Reading an Acidic Loop Beside a Basic Helix: An Antibody Against a Bacterial Deaminase

The chemical problem here is one of opposite charges sitting side by side. Our target is the reactive intermediate/imine deaminase from Actinomycetes, a member of a family that clears reactive imines from metabolism. The chosen site has a loop carrying target Asp50, Asp51 and Glu52, and next to it helices bearing target Arg62, Arg65 and Arg76. A binder must offer positive charge to the first and something quite different to the second.

The target sequence is: MWFPVPDHQRQEPSVIERIHPPEFAQPAVPLSHGVRAGGFLFVSGQTATDDEGGIYVGDFEREVRGALDNVEAVLRAGGASVEQVVRVGAYLSNATLFAPFNAIYAQRFGAAPPARTTVVVDFGHANVRVELDAVAFLG

The starting antibody, heavy then light, is: VH: EVQLQQSGAELVKPGASVKLSCKASGYTSTNQKFYWVKQRPGQGPEWIGEILLGNGITKFNEKFKSKATLTVDKSSSTAYIQLSSLTSEDSAVYYCSSSVVTEFSFRSRTYWGQGTTLTVSS VL: DVVMTQTPKFLLVSAGDRVTITCKASQSAGYRVAWYQQKPGQSPKLLIYYAEDRYTGVPDRFTGSGYGTDFTFTISAVQAEDLAVYFCQQRSKLPRTFGGGTKLEIK

Folding the sequences together gives this model.
Amino acid sequence: MWFPVPDHQRQEPSVIERIHPPEFAQPAVPLSHGVRAGGFLFVSGQTATDDEGGIYVGDFEREVRGALDNVEAVLRAGGASVEQVVRVGAYLSNATLFAPFNAIYAQRFGAAPPARTTVVVDFGHANVRVELDAVAFLG
Amino acid sequence: EVQLQQSGAELVKPGASVKLSCKASGYTSTNQKFYWVKQRPGQGPEWIGEILLGNGITKFNEKFKSKATLTVDKSSSTAYIQLSSLTSEDSAVYYCSSSVVTEFSFRSRTYWGQGTTLTVSS
Amino acid sequence: DVVMTQTPKFLLVSAGDRVTITCKASQSAGYRVAWYQQKPGQSPKLLIYYAEDRYTGVPDRFTGSGYGTDFTFTISAVQAEDLAVYFCQQRSKLPRTFGGGTKLEIK
């Protein structure tokens, strides 16, 4: 008497969930603010923006805090906390911004810093000086 | 350069419904949002909700979710608020406001209509 | 809802005086706080957004500051034309709540 063994022991549904914080403006370009898949939350590059999606033009310290706040808003909407962030991409318009960026960044990520890449780039808008992306591990 | 023209004052009986309008003129775009704000005399404004011109997506203050219905007419760049089951508590000035991020600067601009006075009287 | 507690409710000042109005948010609003002026019989006018940025055409005597929960609006030297009600608004979370307002009168 022959009896086949069940082969369906998968616990991992193939679910891709697109995350959009309710307070954010609709994206004007083809991106999602966050994507949750495979136990990770991917946070798209965030710049400092007002509640209408307008680009901030002013003090760099405020720009860094604004970009970090937007990353945290996407984390929150995706069910993650700052402590769950395992990777940060940091993009700066100028190398002289490295030290003042780190001073503000450390206030949010200094205790358990994620893996990070920091590079100098040109942005599509002359007034943008910092952009941040992130990956969080949801467990 | 964008101007918001709201419909005229309304005097209505309790229990009725009313529909107020807000027409945008001048340069407009599909990513323009319309906001509605209620203000009773001597009080600060209350945000009712917003609607996106391009696709009609709405966001509401839960306090107003059963009271107000927001719509847009994309071809005329006009936003509407319908208020139902009116009571004296609905007597107020209703403002529309609109904001858009400009295509060249990516900076937001905000405009306000002149307001519409709604009086609900028995 | 984020409650915006605005103080004071009333100010009576002389022309040239410095005015300070505060708003405290019940939850962090980051920088997403605006300040409005509403003159009698008029719609609100945006003066300050993103906590500290003057809207186009707003005179230098109007300033804003703050981050998180504590926000301040200042008129450095009040002019007679500044007679109005002033209020804050948080724009960080929905619904976008307003403070109760500050009526400014000039002696």

Residues are numbered straight along each chain, not by an antibody scheme. Every structure and every change in binding I describe was computed; none was measured. In the starting model, heavy Lys33 and light Arg91 and Arg96 paired with the acidic loop, while light Glu52 and Asp53 paired with target Arg62. Each mutant was built on the best design so far, which I will call the template.

1. The first mutant carried heavy p.Phe106Arg, in CDR-H3. Set against the template, its predicted affinity came out ahead, so the mutation was kept. Phe106 had bonded through its backbone to target Ile55 and rested against target Ile55 and His125. Arg106 did all of that too, so the listed contacts do not explain the gain. The added positive charge near an acidic loop may have helped.

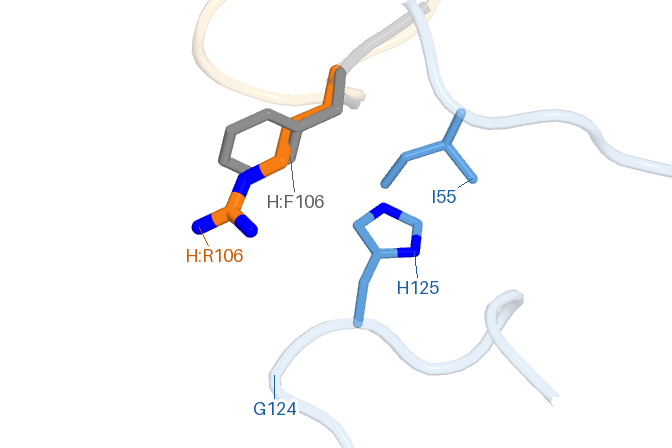
Heavy p.Phe106Arg near target Ile55, Gly124 and His125, with the old side chain in gray, the new one in orange and the target in blue. Here and below, any dashes link polar atoms that lie close in one sampled model; a bond that most other predictions lack is treated as absent in the text.

2. The next mutant paired heavy p.Val101Ile, in CDR-H3, with light p.Tyr31Thr, in CDR-L1. It was expected to show a loss in affinity relative to the template, and neither mutation was kept. Ile101 still sat against target Gly54 and added Gly53. Light Tyr31 had lain across target Arg62 and Arg65; Thr31 left both and only grazed target Asp69. The lost aromatic surface over two arginines is a plausible reason, though the pair was never separated.

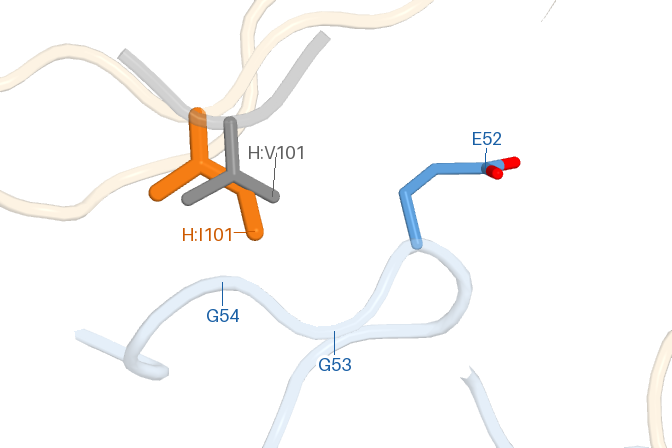
Heavy p.Val101Ile near target Glu52, Gly53 and Gly54.

3. This mutant had three mutations: heavy p.Tyr35Lys in CDR-H1, heavy p.Ser108Tyr in CDR-H3 and light p.Asp53Gln in CDR-L2. It appeared, by prediction, to underperform the template by a wide margin, and the template stood. Lys35 exchanged a hydrogen bond with target Glu52 for a salt bridge, and Tyr108 lost Ser108's hydrogen bond to target Asp50. Light Asp53 had paired with target Arg62; Gln53 turned to target Val57 instead. Giving up that charge pair probably hurt, but the three changes cannot be told apart.

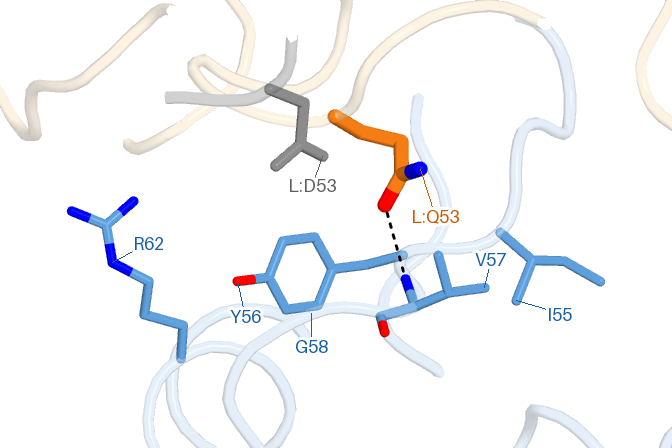
Light p.Asp53Gln near target Ile55, Tyr56, Val57, Gly58 and Arg62.

4. Here heavy p.Ser99Val, in CDR-H3, was joined by light p.Lys93Arg, in CDR-L3. The predicted affinity of this variant came out ahead of the template, and both mutations were carried forward. Ser99 had made a hydrogen bond to target Glu52; Val99 kept only the contact. Light Arg93, like Lys93, sat near the like charge of target Arg76, but now lay against that residue. The larger side chain's extra contact may have outweighed the repulsion, though the credit belongs to the pair.

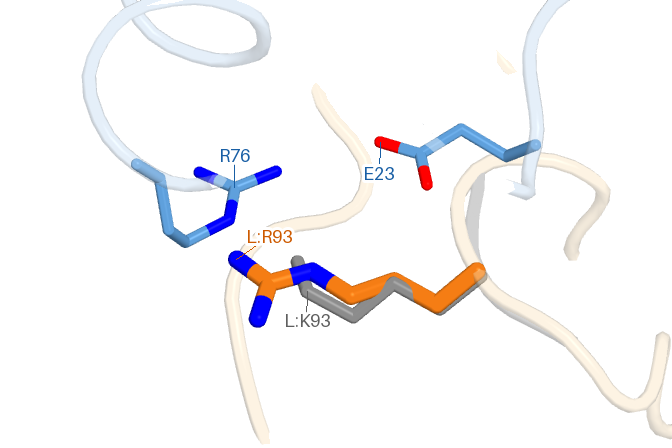
Light p.Lys93Arg near target Glu23 and Arg76.

5. Light p.Ala34Thr, in CDR-L1, came next on its own. This mutant was predicted to show rough parity in affinity with the template, and it was set aside. Ala34 had been only at the fringe of target Asp51, and Thr34 made no lasting contact. Neighboring light Arg96 lost its bonds to target Asp51 and Glu52 in the model, while light Arg32 gained contact with target Asp50. With so little contact at position 34 itself, a small effect is reasonable.

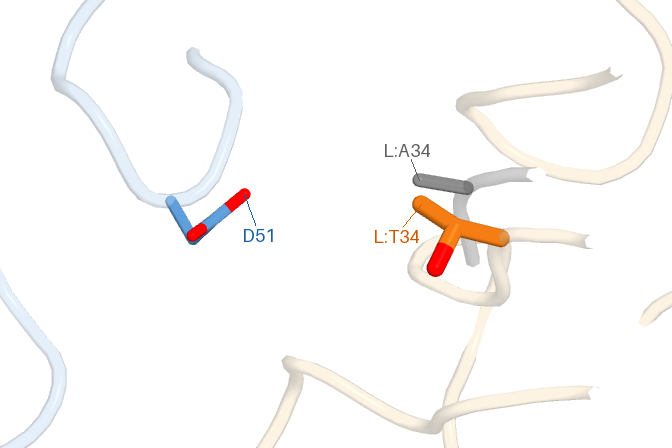
Light p.Ala34Thr near target Asp51.

6. The next mutant combined heavy p.Lys59Tyr, in CDR-H2, with light p.Arg93Asp, in CDR-L3. With both in place, the antibody was predicted to underperform the template by a large margin, and the template was unchanged. Lys59 had used its side chain to hydrogen-bond the backbone of target Pro22 and Phe24; Tyr59 merely rested against Pro22. Light Asp93 lost the contact with target Arg76 and put its negative charge near target Glu23. Both changes look costly, but their shares are unknown.

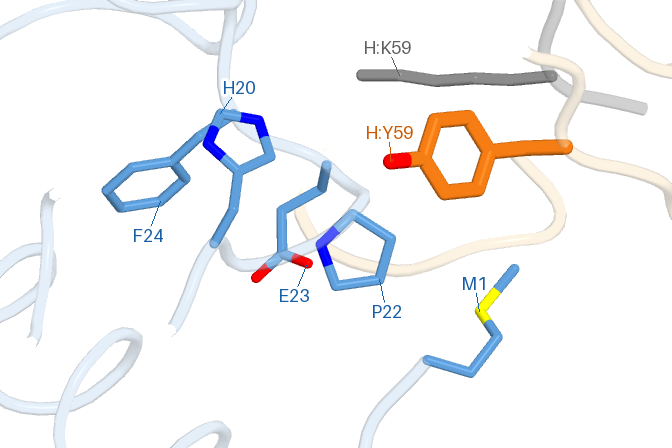
Heavy p.Lys59Tyr near target Met1, His20, Pro22, Glu23 and Phe24.

7. Three mutations came together here: heavy p.Ser108Tyr in CDR-H3, light p.Arg32Lys in CDR-L1 and light p.Arg91Lys in CDR-L3. The predicted affinity of the triple mutant came out ahead of the template, and all three were kept. Tyr108 now touched target Asp50, Asp51 and Glu52 and hydrogen-bonded Asp51. Light Lys32 kept its bond to target Thr49 but lost the one to Asn70, while Lys91 kept its salt bridges to Asp51 and Glu52. Tyr108's broader contact may have helped. The same mutation sat in the poor third mutant, so its value seems to depend on its company.

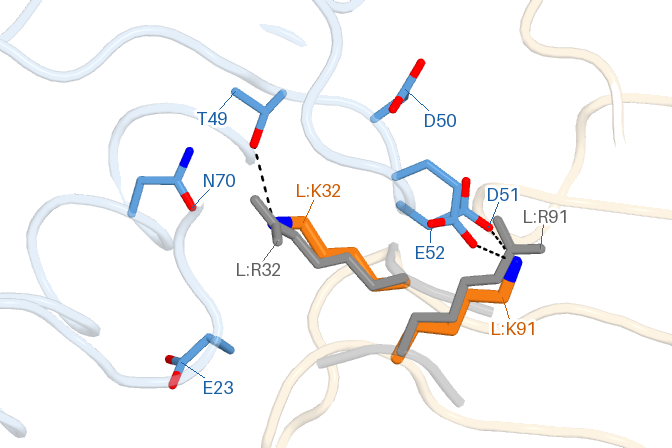
Light p.Arg32Lys and p.Arg91Lys near target Glu23, Thr49, Asp50, Asp51, Glu52 and Asn70.

8. Light p.Tyr50Phe, in CDR-L2, removed a single hydroxyl group. This mutant was expected to show a loss in affinity relative to the template, so Tyr50 stayed. Phe50 kept its backbone hydrogen bond to target Arg62 and its contact with Asp50 and Tyr56, but no longer touched Thr49 or lay against Arg62. Elsewhere, heavy Tyr108 lost its hydrogen bond to target Asp51. The less polar ring probably suited these charged and polar neighbors less well.

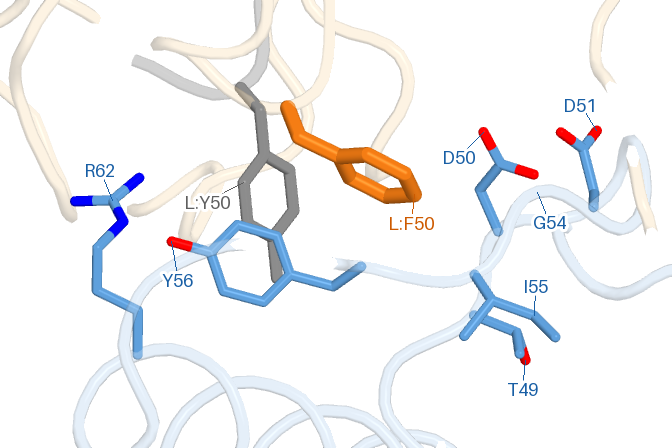
Light p.Tyr50Phe near target Thr49, Asp50, Asp51, Gly54, Ile55, Tyr56 and Arg62.

9. This mutant carried heavy p.Phe104Met in CDR-H3, light p.Lys32Arg in CDR-L1 and light p.Ser92Asn in CDR-L3. By prediction it appeared roughly to match the template, and none of the three was adopted. Position 104 had no lasting target contact before or after, and position 92 stayed at the edge of target Glu23. Light Arg32 regained a bond to target Asn70 and added bonds to the backbone of Thr49 and Asp50. Those extra bonds brought no visible gain, perhaps because Lys32 already supplied the positive charge.

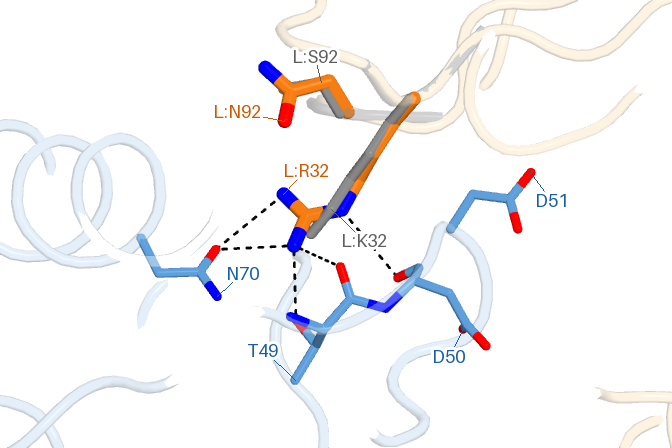
Light p.Lys32Arg and p.Ser92Asn near target Thr49, Asp50, Asp51 and Asn70.

10. Heavy p.Arg106Tyr, in CDR-H3, was tried with light p.Glu52Asp, in CDR-L2. The predicted affinity of this pair came out behind the template, which was retained. On paper the contacts improved: Tyr106 kept target Val57, regained Ile55 and formed a backbone hydrogen bond there, while light Asp52 gained a salt bridge with target Arg62. The contacts therefore do not account for the loss. Removing the positive charge at heavy 106 is one possible cause, in keeping with the first mutant.

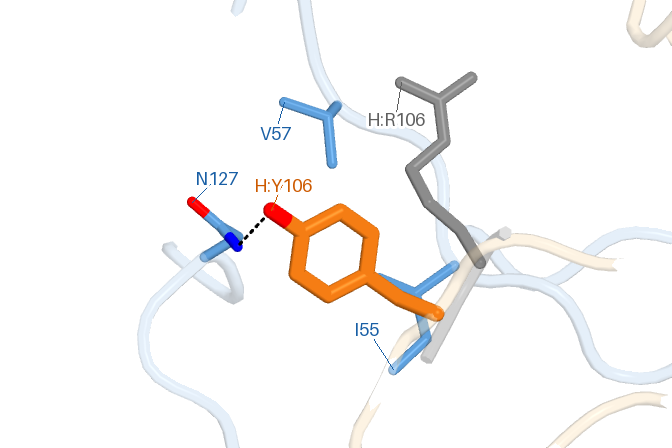
Heavy p.Arg106Tyr near target Ile55, Val57 and Asn127, with the old binder laid onto the new pose.

11. Heavy p.Phe104Asp put a negative charge into CDR-H3. The mutant was expected to show near parity in affinity with the template, and it was not carried forward. Neither Phe104 nor Asp104 had a lasting contact with the target, although heavy Lys33 gained a hydrogen bond to the backbone of target Glu52. A side chain pointing at nothing on the target can plausibly change character at little cost.

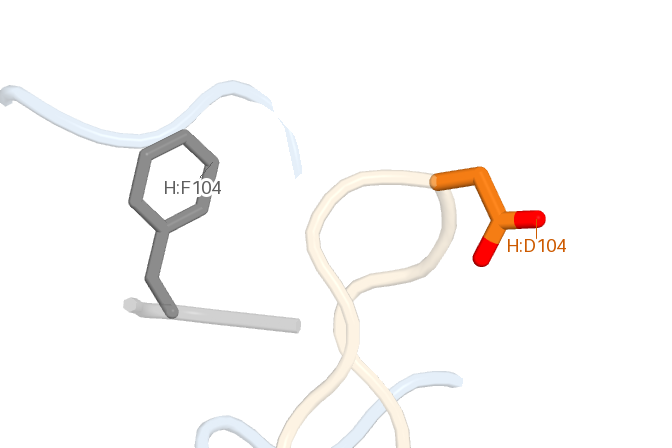
Heavy p.Phe104Asp, with the old binder laid onto the new pose and no target residue close enough to be drawn.

12. Light p.Lys91His, in CDR-L3, was tested alone. With it in place, the antibody was predicted to underperform the template by a wide margin, and Lys91 was retained. Lys91 had paired with target Asp51 and Glu52; His91 made only faint contact with Asp50 and Asp51. Heavy Tyr108 also lost its hold on Asp51. Histidine is shorter and mostly uncharged at neutral pH, which probably explains the lost salt bridges.

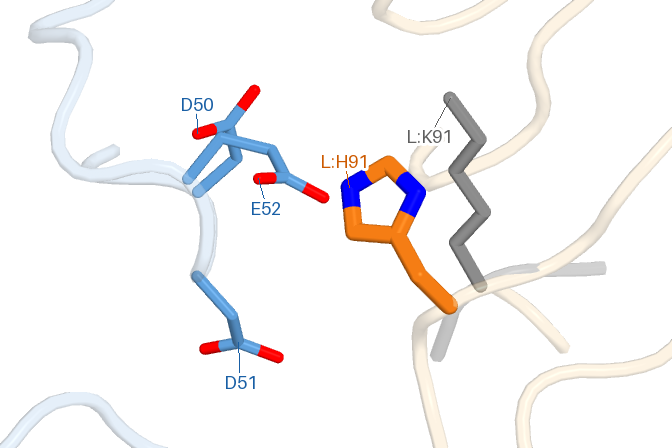
Light p.Lys91His near target Asp50, Asp51 and Glu52.

13. Three light-chain mutations followed: p.Lys32Asn in CDR-L1, with p.Tyr50Gln and p.Glu52Asp in CDR-L2. The predicted affinity of this variant came out behind the template, and none was kept. Asn32 bonded target Asp51 but let go of Thr49. Gln50 gained a hydrogen bond to target Asp50 yet lost its contacts with Thr49 and Arg62, and Asp52 again paired with Arg62. Losing a positive charge and an aromatic ring together likely outweighed the new bonds, though the contributions remain mixed.

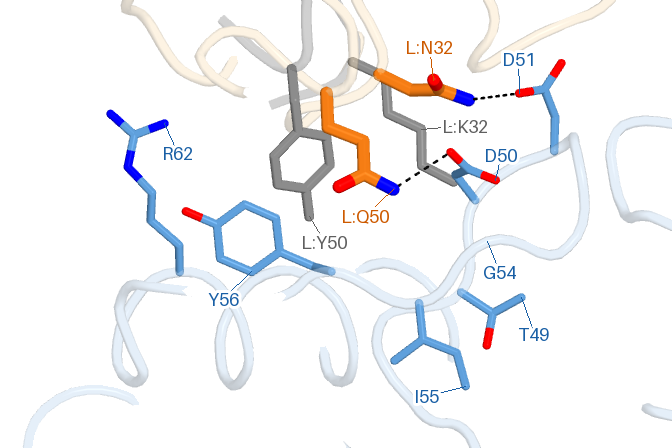
Light p.Tyr50Gln and p.Lys32Asn near target Thr49, Asp50, Asp51, Gly54, Ile55, Tyr56 and Arg62.

14. Heavy p.Lys33Pro, in CDR-H1, was joined by light p.Arg93Tyr, in CDR-L3. This mutant was expected to show a loss in affinity relative to the template, which stayed as it was. Lys33 had formed a salt bridge with target Glu52, and Pro33 reached nothing. Light Tyr93 still rested against target Arg76, without the like charge. The missing salt bridge is the likelier culprit, but this mutant alone could not prove it.

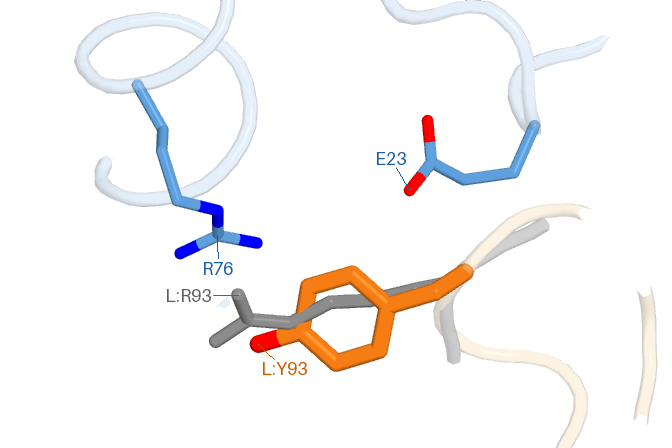
Light p.Arg93Tyr near target Glu23 and Arg76.

15. Light p.Arg93Phe placed a different aromatic ring at that CDR-L3 position, this time alone. The antibody was predicted to match the template closely, and Arg93 was left in place. Phe93 kept the contact with target Arg76 while removing the like charge. The two effects may have offset each other: no repulsion, but less positive charge near target Glu23. The result also makes an aromatic at light 93 a less likely cause of the previous mutant's loss, though Tyr is not Phe.

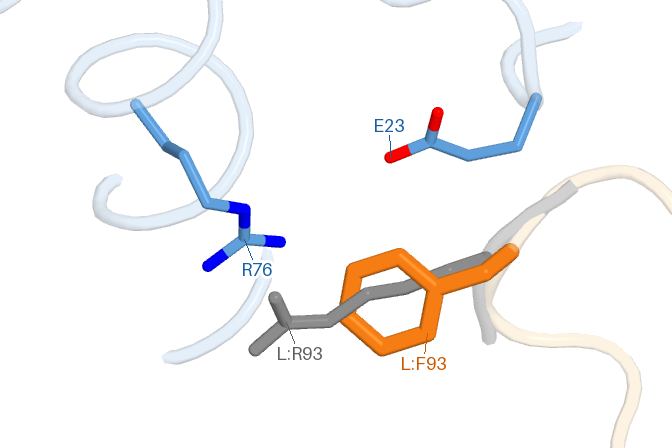
Light p.Arg93Phe near target Glu23 and Arg76.

16. Light p.Glu52Gln, in CDR-L2, neutralized one acidic side chain. Its predicted affinity came out about even with the template, and the mutation was not adopted. Both Glu52 and Gln52 lay against target Arg62, and the template's Glu52 had no salt bridge there to lose. That probably explains why the charge mattered so little.

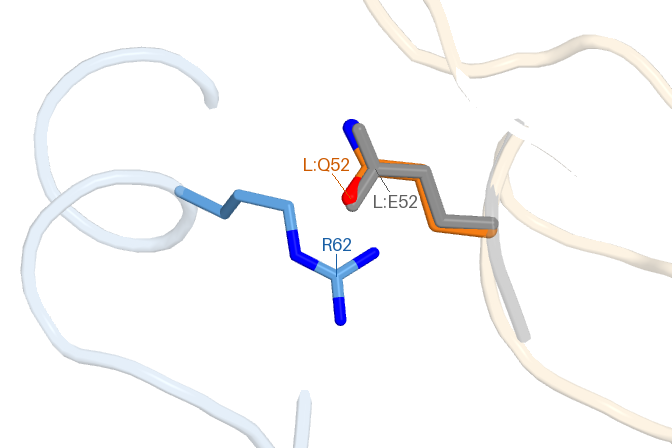
Light p.Glu52Gln near target Arg62.

The best design overall was therefore the seventh mutant, carrying heavy Val99, Arg106 and Tyr108 with light Lys32, Lys91 and Arg93. It was predicted to bind far better than the starting antibody.

The final antibody, heavy then light, is: VH: EVQLQQSGAELVKPGASVKLSCKASGYTSTNQKFYWVKQRPGQGPEWIGEILLGNGITKFNEKFKSKATLTVDKSSSTAYIQLSSLTSEDSAVYYCSSVVVTEFSRRYRTYWGQGTTLTVSS VL: DVVMTQTPKFLLVSAGDRVTITCKASQSAGYKVAWYQQKPGQSPKLLIYYAEDRYTGVPDRFTGSGYGTDFTFTISAVQAEDLAVYFCQQKSRLPRTFGGGTKLEIK

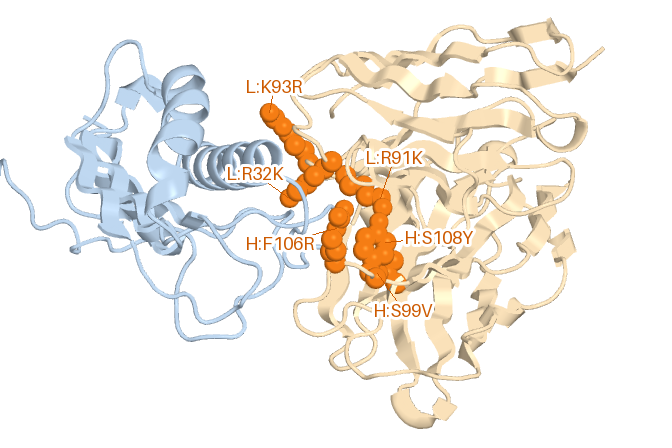
The whole final complex, with the target in pale blue, the binder in pale orange and the side chains that differ from the start as orange spheres.

So what does this target want from a binder? Above all, the predictions favor positive charge facing target Asp51 and Glu52. Light 91 is the clearest case: Arg and Lys both served in good designs, while His alone was heavily penalized. Heavy Lys33 probably does similar work, although its replacement came with a second mutation. Light 32 accepted Lys or Arg, and Asn appeared only in a losing group. At heavy 106, Arg was favored over Phe, and Tyr fared poorly in a pair.

Toward target Arg62 and Arg65, the predictions favor aromatic rings with some polarity. Light Tyr50 beat Phe directly, and Tyr31 was lost only in a losing pair. Light Asp53 supplies the negative charge for Arg62, and its one replacement came in a very poor triple. Light 52 looks more forgiving, since Gln was about as good as Glu. Heavy Lys59, which grips the backbone of target Pro22 and Phe24, also seems worth keeping, with the same doubt about a paired change.

Light 93 tolerated Arg or Phe, but the predictions give reason to avoid Asp beside target Glu23. Tyr at heavy 108 helped in one setting and not in another, so it should be judged with its neighbors. Heavy 104 and light 34 scarcely meet the target, and changes there made little difference. Finally, more contacts did not always mean better predicted binding: the tenth mutant gained several and still fell behind.